# A nanobody against a helix-turn-helix protein

A lone phenylalanine, the only aromatic residue in a site crowded with charges, stands on a helix toward the C-terminal end of our target. That target is a helix-turn-helix protein from Akkermansia glycaniphila, possibly one domain of a longer chain, and the binder is a nanobody of 113 residues. Nothing here rests on measurement: every structure and every effect on binding is predicted.

Target sequence: MEQKRIGLNIIGENLRRIRKSKKWTQTALIAHCQIMGWQLSRESLAKVETGLRRVNDAEVCLFAKVLRCPIDALMEGADEFLLAVARHGPDVS

Starting binder: QVQLQESGGGLVQAGGSLRLSCAASGNTDDLGRMGWYRQAPGKEREFVAAIDRNGFVAYADSVKGRFTISRDNAKNTVYLQMNSLKPEDTAVYYCASRRRKYWGQGTQVTVSS

Predicted structure:
Amino acid sequence: MEQKRIGLNIIGENLRRIRKSKKWTQTALIAHCQIMGWQLSRESLAKVETGLRRVNDAEVCLFAKVLRCPIDALMEGADEFLLAVARHGPDVS
Amino acid sequence: QVQLQESGGGLVQAGGSLRLSCAASGNTDDLGRMGWYRQAPGKEREFVAAIDRNGFVAYADSVKGRFTISRDNAKNTVYLQMNSLKPEDTAVYYCASRRRKYWGQGTQVTVSS
Repeated sequence: MEQKRIGLNIIGENLRRIRKSKKWTQTALIAHCQIMGWQLSRESLAKVETGLRRVNDAEVCLFAKVLRCPIDALMEGADEFLLAVARHGPDVS
Repeated sequence: QVQLQESGGGLVQAGGSLRLSCAASGNTDDLGRMGWYRQAPGKEREFVAAIDRNGFVAYADSVKGRFTISRDNAKNTVYLQMNSLKPEDTAVYYCASRRRKYWGQGTQVTVSS
């Protein structure tokens, strides 16, 4: 039987794809975040991209601003995963 | 350009099992999210299961607990293990990738009562 894991965000795969399309390293993306006043660590970014860290709505907007892409680009193709991620339990109390 | 080829369909009795495969060829550097969809006669195509590049999965409620999606990135292949099959699972099953840009030709699954 294969173990199944539910991801903690829906944007990570697209975030990685868009970052790589700009030929940015994770370090380059982090540098842009820091210029905006958002102190996102490289480790946290790596977890976002691999689905191991939750992402709130403000962070989605900041990623879109940093990457100069529409929010819809970060959401693309995520429809099938929405319920699984939402039902995976609340991160908030 | 990516080409997807489904296999493993067939006729099976209710309660039985089948394993579908979806082999990808062409420019497969990053296939991204891949999924299985199905279409029964006279019905719209519906989502069955999806898996992302990191192995995270999602299932339609109607198949949860009975179907298992998996992938082997070294072989560029995605699998759908279908257990406890019901006549309602009868459909053509399609594999899709890269935000549903690429589709296979489909494989017929028929579950007899």

Numbering runs sequentially along each chain and follows no antibody scheme. Every substitution is in the binder, and each candidate is built on the best design so far and compared with it.

## CDR3 and the neighbouring loops

Q: Might the p.Arg99Gly variant be expected to bind the target more poorly?

A: No; it should bind better. In CDR3, Arg99 forms a salt bridge with target Glu76 but also presses against the positive target Arg17. Glycine gives up both and only grazes target Gly77. Meanwhile binder Arg98 comes near that same Arg17, and binder Asn54 gains hydrogen bonds with the backbone of target Arg5 and Glu49. Relief of positive crowding may help, as may the resettling of CDR2. We carry Gly99 forward.

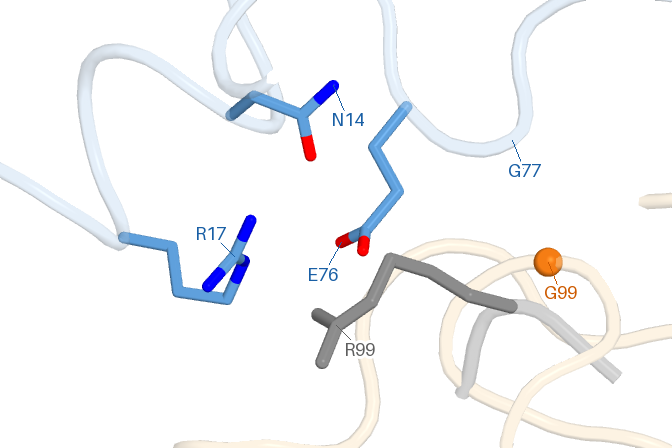
The p.Arg99Gly site near target Arg17, Glu76 and Gly77, with the old side chain gray, the new one orange and target residues blue. In every panel, a dashed line is a polar contact in that particular model; the text counts only contacts that most of the models share.

Q: What's the verdict on p.Asp52Arg with p.Val57Leu?

A: Unfavourable, with weaker binding predicted. In CDR2, Asp52 sits near the like-charged target Glu13, so arginine looks sensible, and it does reach Glu13, Phe81 and the Asn9 backbone on the target. Yet binder Arg33, in CDR1, loses its hydrogen bonds to the backbone of target Ile10 and Glu76. Position 57 stays marginal with either residue. The new arginine may be displacing the existing one, though this pair cannot prove it.

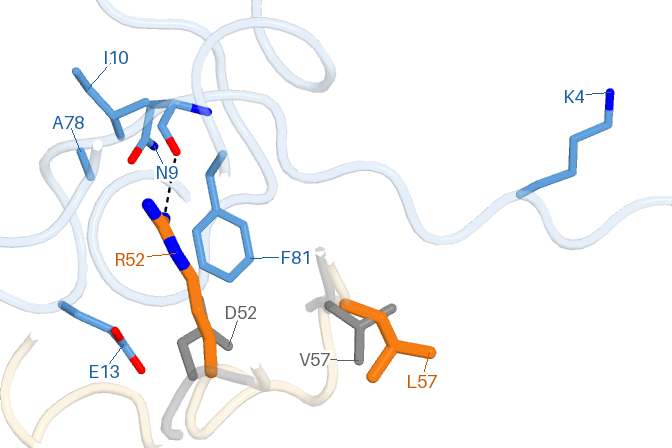
Substitutions p.Asp52Arg and p.Val57Leu, with target Lys4, Asn9, Glu13 and Phe81.

Q: How would binding shift if the binder took on p.Arg33Pro and p.Arg53Phe?

A: It would likely weaken. Arg33 donates hydrogen bonds to the backbone of target Ile10, Glu76 and Gly77; proline keeps some packing but has no donor. In CDR2, Phe53 still lies against target Glu13 and Arg16, but gives up arginine's salt bridge with Glu13. Either loss could be responsible.

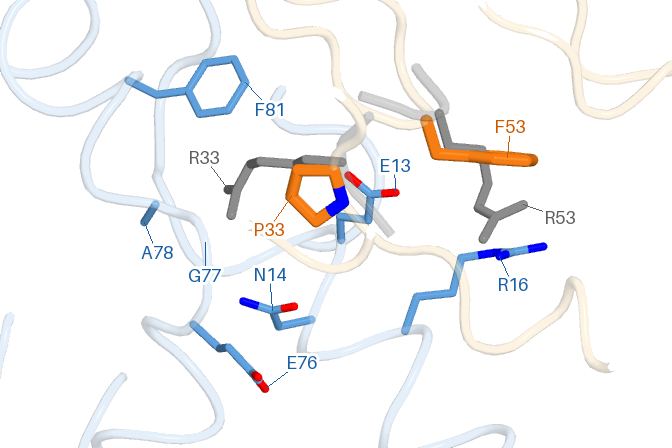
Substitutions p.Arg33Pro and p.Arg53Phe, with target Glu13, Arg16, Glu76 and Phe81.

## Around target Glu76 and Glu13

Q: Does p.Arg98Gln give the target a stronger partner than the best design so far?

A: No, a weaker one is predicted. Arg98 in CDR3 now holds a salt bridge with target Glu76 and rests against target Arg17. Shorter, neutral glutamine scarcely reaches either. The salt bridge and packing seem to be worth more than the repulsion from Arg17 costs.

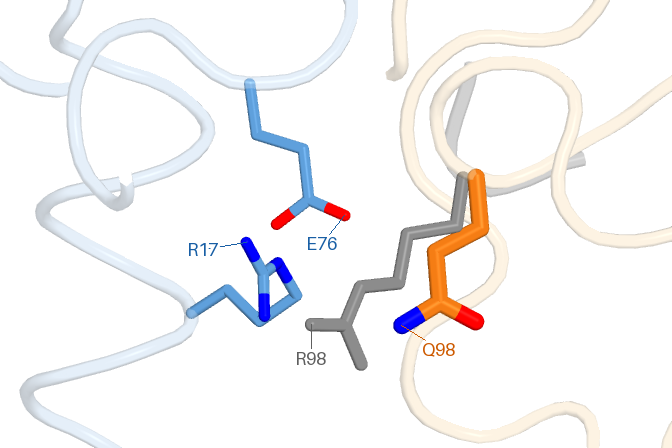
The p.Arg98Gln site beside target Arg17 and Glu76.

Q: If we introduce p.Arg33Ser, does predicted binding go down?

A: Yes, it drops. Serine still touches target Phe81, and its backbone hydrogen-bonds to target Glu13. However, it loses arginine's bonds to the backbone of target Ile10, Glu76 and Gly77, along with most of the packing. This lone substitution suggests that the position needs reach as well as hydrogen-bond donors.

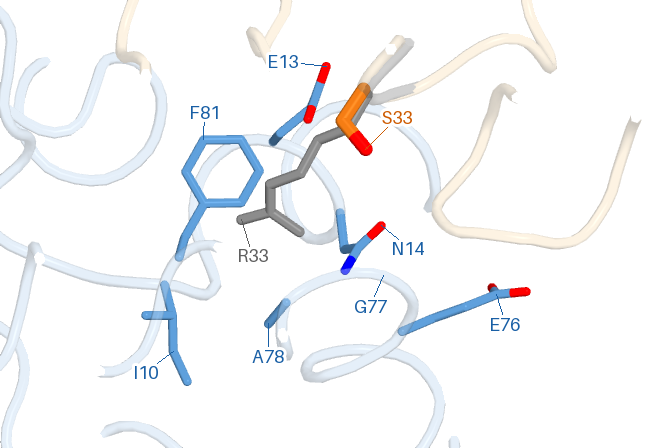
The p.Arg33Ser site among target Ile10, Glu13, Glu76, Gly77 and Phe81.

Q: Would you expect p.Asp52Asn with p.Arg53Phe to destabilise the complex?

A: Yes, the complex is likely destabilised. Asn52 removes the charge conflict with target Glu13 but makes little contact. Phe53 keeps its backbone hydrogen bond to Glu13 while losing the salt bridge and the packing on target Arg16. Binder Asn54 also lets go of target Glu49. Any electrostatic relief appears too small to cover these losses.

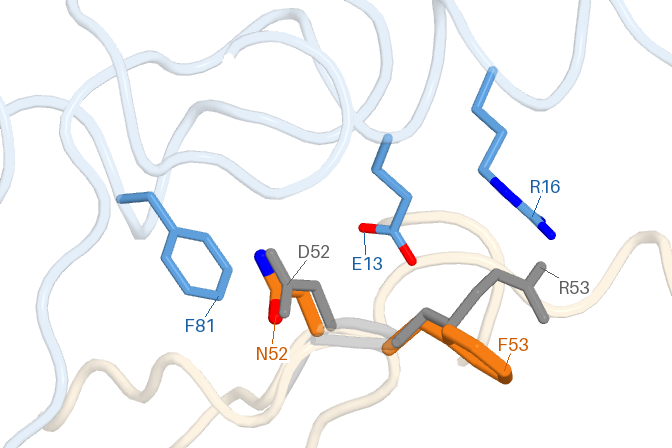
Substitutions p.Asp52Asn and p.Arg53Phe, with target Glu13, Arg16 and Phe81.

Q: Might the p.Arg98Ser variant be expected to bind more poorly?

A: Yes, poorer binding is expected. The salt bridge with target Glu76 disappears, and serine finds no lasting contact in its place. Read alongside glutamine, this suggests that a long, positive side chain suits position 98, even with target Arg17 close by.

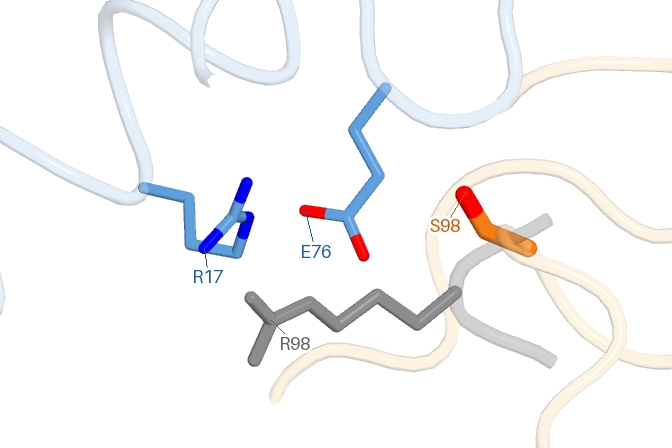
The p.Arg98Ser site, with target Arg17 and Glu76.

## CDR1 and CDR2 around target Phe81

Q: What's the verdict on p.Asp29Asn with p.Ala50Ile?

A: Favourable: predicted binding improves. At the start of CDR2, Ala50 touches target Phe81, whereas the larger Ile50 covers target Glu80 as well. In CDR1, Asp29 brushes target Arg17, and Asn29 extends that light contact to target Lys20 and Ser21. Binder Tyr37 loses its hydrogen bond to Glu80. Fuller nonpolar packing is a plausible cause of the gain, but the substitutions arrive together, and we keep both.

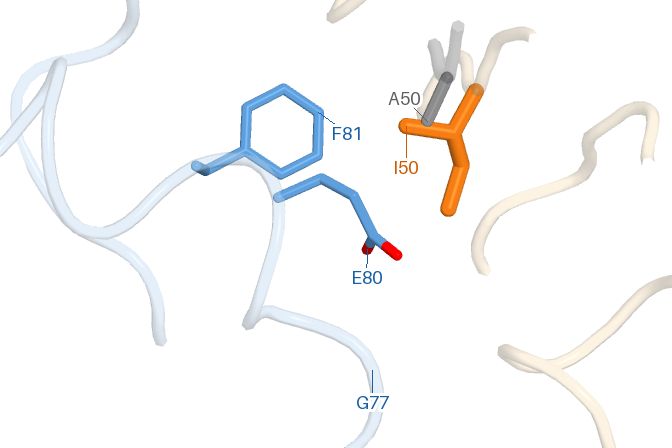
The p.Ala50Ile site, with target Gly77, Glu80 and Phe81.

Q: How would binding shift with p.Asp52Arg alone?

A: It would likely weaken a great deal. Arginine turns the repulsion from target Glu13 into a salt bridge and hydrogen-bonds to the backbone of target Ile6 and Asn9. Elsewhere, binder Asn54 loses its bond to target Glu49, and binder Ala58 and Arg98 lose packing on target Glu80 and Glu76, respectively. The bulk may unsettle the wider fit, although the contacts do not fully explain so large a fall.

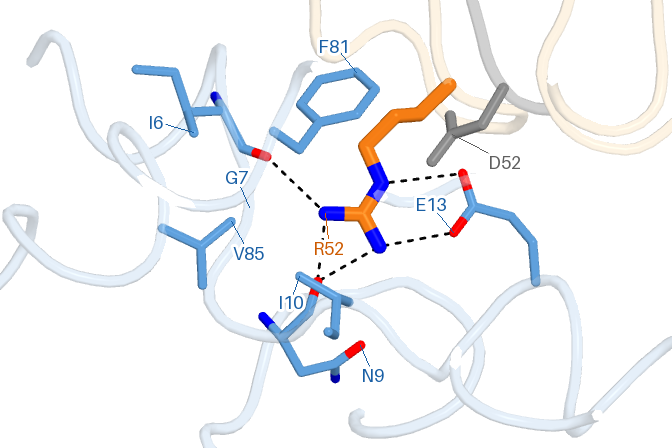
The p.Asp52Arg site among target Ile6, Asn9, Glu13 and Phe81.

Q: Does p.Asp52Arg together with p.Phe56Leu give the target a stronger partner?

A: No, a weaker one in the model. Arg52 again pairs with target Glu13, while binder Arg33 loses packing on target Gly77 and Ala78. In CDR2, Phe56 lies across target Arg5, Ile6, Gly7 and Gly51; leucine shifts toward target Lys4 and leaves both glycines. Since Arg52 is harmful by itself, we cannot pin this result on leucine.

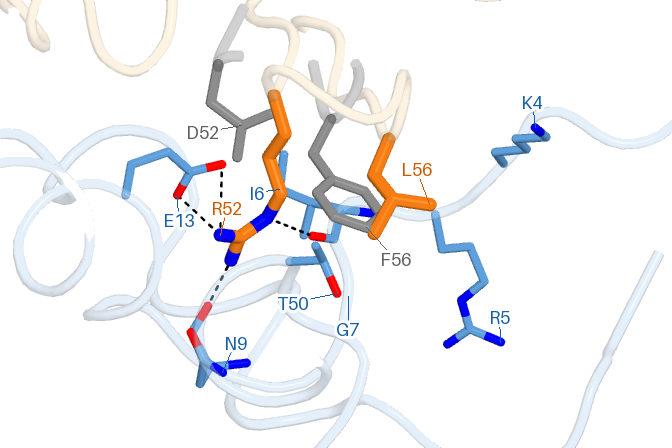
Substitutions p.Asp52Arg and p.Phe56Leu, with target Lys4, Arg5, Ile6, Gly7 and Glu13.

Q: If we introduce p.Arg33Pro and p.Ile50Ala, does predicted binding go down?

A: Yes, it drops steeply. Proline forfeits the hydrogen bonds to target Ile10 and Glu76 and the packing on target Gly77 and Ala78. Alanine retains target Phe81 but withdraws from Glu80. Both shrink the binder's hold on the same stretch of target, which probably accounts for the size of the loss.

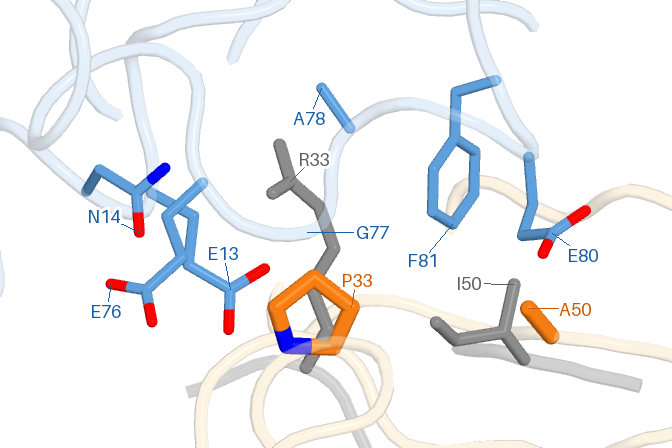
Substitutions p.Arg33Pro and p.Ile50Ala, with target Glu13, Glu76, Glu80 and Phe81.

## The flanks at target Arg17 and Thr50

Q: Would you expect p.Asp30Val with p.Asn54Lys to destabilise the complex?

A: Yes, it is likely destabilised, and severely. Asp30 in CDR1 makes a salt bridge with target Arg17, while valine makes no stable contact. In CDR2, Lys54 stays on target Thr50 and bonds to target Arg5 through its backbone, but loses asparagine's hydrogen bond to the backbone of target Glu49. We cannot separate these polar losses.

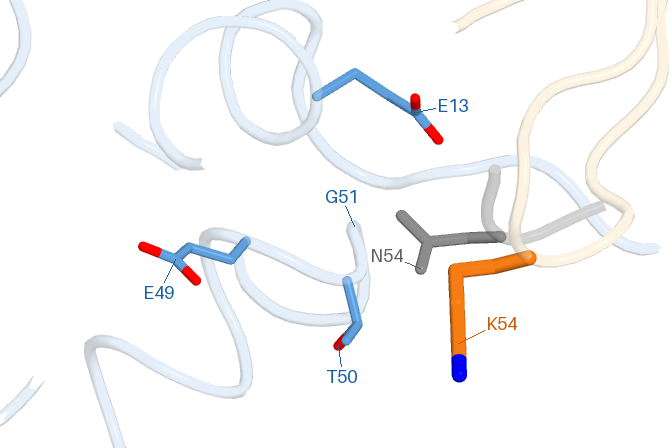
The p.Asn54Lys site near target Glu49, Thr50 and Gly51.

Q: Might a variant with p.Asn54Ser and p.Phe56Asn be expected to bind more poorly?

A: Yes, poorer binding is expected. Ser54 also loses the bond to target Glu49. Asn56 gains hydrogen bonds with target Arg5 and the Thr50 backbone, but abandons target Ile6 and Gly51, and binder Asp30 loses its salt bridge. Glycines leave backbone exposed for a flat ring to lie on, so the new polar bonds may be a poor exchange.

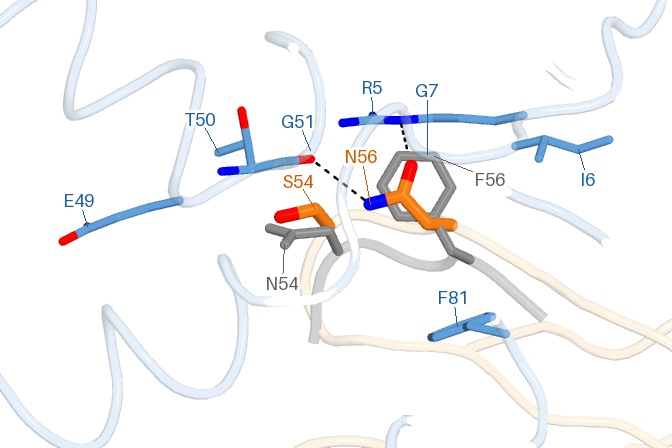
Substitutions p.Asn54Ser and p.Phe56Asn, with target Arg5, Ile6, Glu49, Thr50 and Gly51.

Q: What's the verdict on p.Asn29Asp with p.Asp30Ser?

A: Unfavourable, with weaker binding expected. The pair moves CDR1's negative charge back by one position. Ser30 loses the salt bridge with target Arg17, and Asp29 only skims that arginine while leaving target Lys20 and Ser21. Apparently a nearby charge is no substitute for one placed to pair.

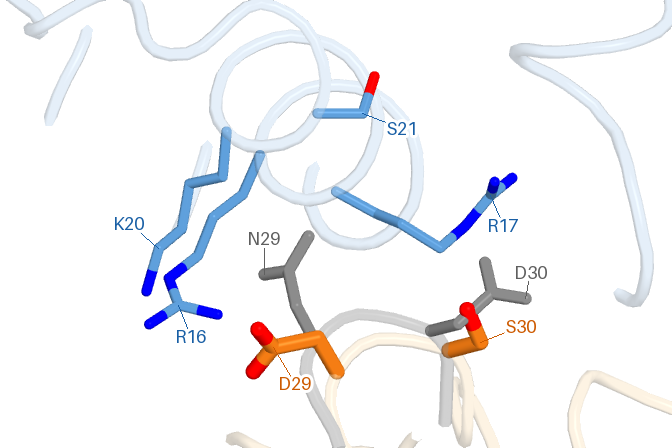
Substitutions p.Asn29Asp and p.Asp30Ser, with target Arg17, Lys20 and Ser21.

## The target loops at Gly77 and Gly7

Q: How would binding shift if the binder took on p.Gly99Gln and p.Arg100Gly?

A: It would probably strengthen. Where Gly99 hardly meets the target, glutamine nestles against target Glu76 and Gly77 and hydrogen-bonds to the Gly77 backbone, without restoring the original arginine's charge. Gly100 surrenders a salt bridge with target Glu80. The new contacts may outweigh that loss, or glycine may let CDR3 settle differently. Both substitutions go forward.

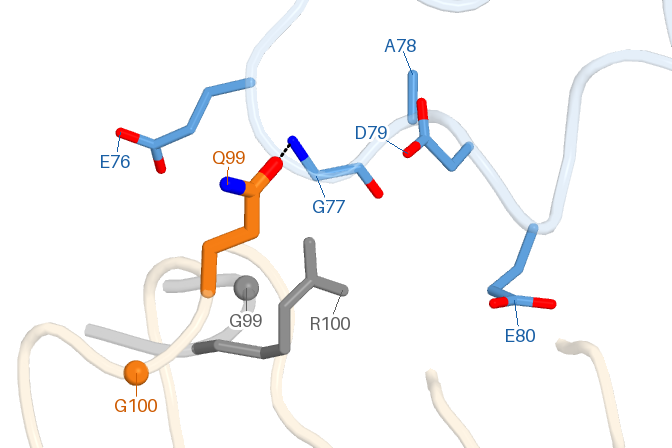
Substitutions p.Gly99Gln and p.Arg100Gly, with target Glu76, Gly77 and Glu80.

Q: On this background, does p.Arg33Ser give the target a stronger partner?

A: No, a far weaker one is predicted. Arginine bonds to the backbone of target Ile10 and Glu76 and lies among target Glu13, Gly77, Ala78 and Phe81. With serine, the binder cannot be placed reliably at all, so we have no new contacts to trust. Arg33 appears to anchor the whole arrangement.

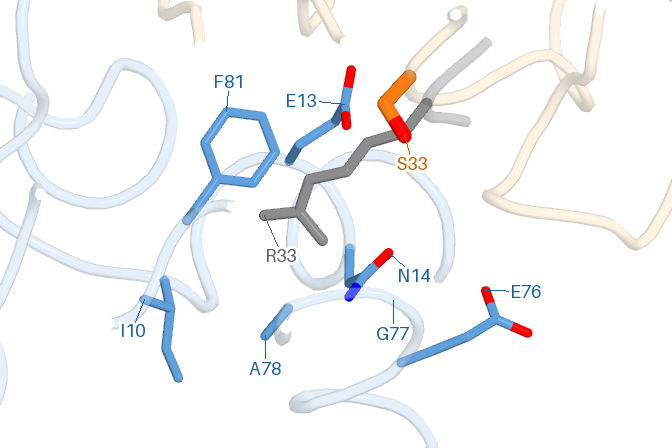
The p.Arg33Ser site, with target Ile10, Glu13, Glu76, Ala78 and Phe81.

Q: If we introduce p.Arg53Leu and p.Phe56Leu, does predicted binding go down?

A: Yes, and sharply. Leu53 stays on target Glu13 but no longer reaches target Arg16. Leu56 keeps target Ile6 and Gly7 and gains Phe81, but leaves Arg5 and Gly51. Binder Arg33 loses packing too. The smaller side chains may loosen CDR2 and disturb that anchor, though neither can be blamed alone.

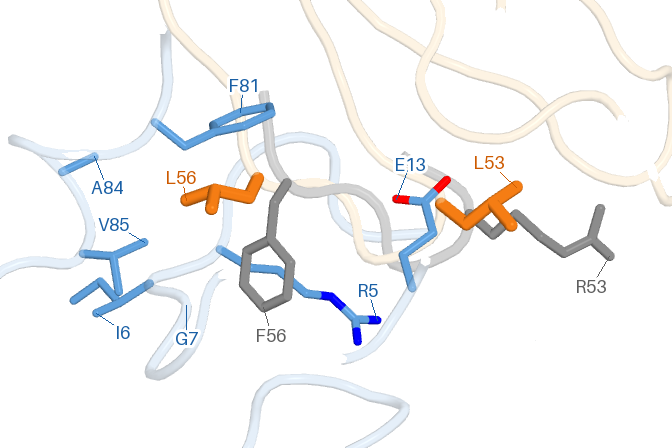
Substitutions p.Arg53Leu and p.Phe56Leu, with target Arg5, Ile6, Gly7, Glu13 and Phe81.

## The whole interface

The best design overall carries p.Asp29Asn, p.Ala50Ile, p.Arg99Gln and p.Arg100Gly relative to the start. It is predicted to bind far better than the starting nanobody, and its interface is modelled with confidence.

Final binder: QVQLQESGGGLVQAGGSLRLSCAASGNTNDLGRMGWYRQAPGKEREFVAIIDRNGFVAYADSVKGRFTISRDNAKNTVYLQMNSLKPEDTAVYYCASRQGKYWGQGTQVTVSS

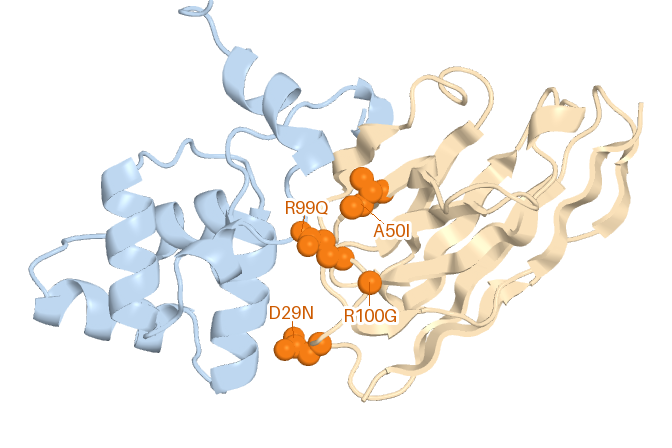
The final complex, with the target pale blue, the binder pale orange and the side chains that differ from the start as orange spheres.

What does this target want? The predictions most clearly favour two binder arginines: Arg33, reaching to the backbone of target Ile10 and Glu76, and Arg98, pairing with the Glu76 side chain. They also favour a branched nonpolar residue at 50 against target Glu80 and Phe81, and a neutral amide at 99 against target Gly77. Both come with partner substitutions, Asn29 and Gly100 respectively, so the credit is shared.

On evidence from paired substitutions only, the predictions favour keeping the binder's acidic Asp30 near target Arg17, long Arg53 across target Glu13 and Arg16, Asn54 bonded to the backbone of target Glu49, and aromatic Phe56 over target Gly7 and Gly51.

They argue against shortening the binder's side chains at 33 or 98, and against arginine at 99 or 52. An extra salt bridge does not ensure better predicted binding here, and the favoured designs tolerate nearby like charges while preserving close packing and hydrogen bonds to the target's backbone.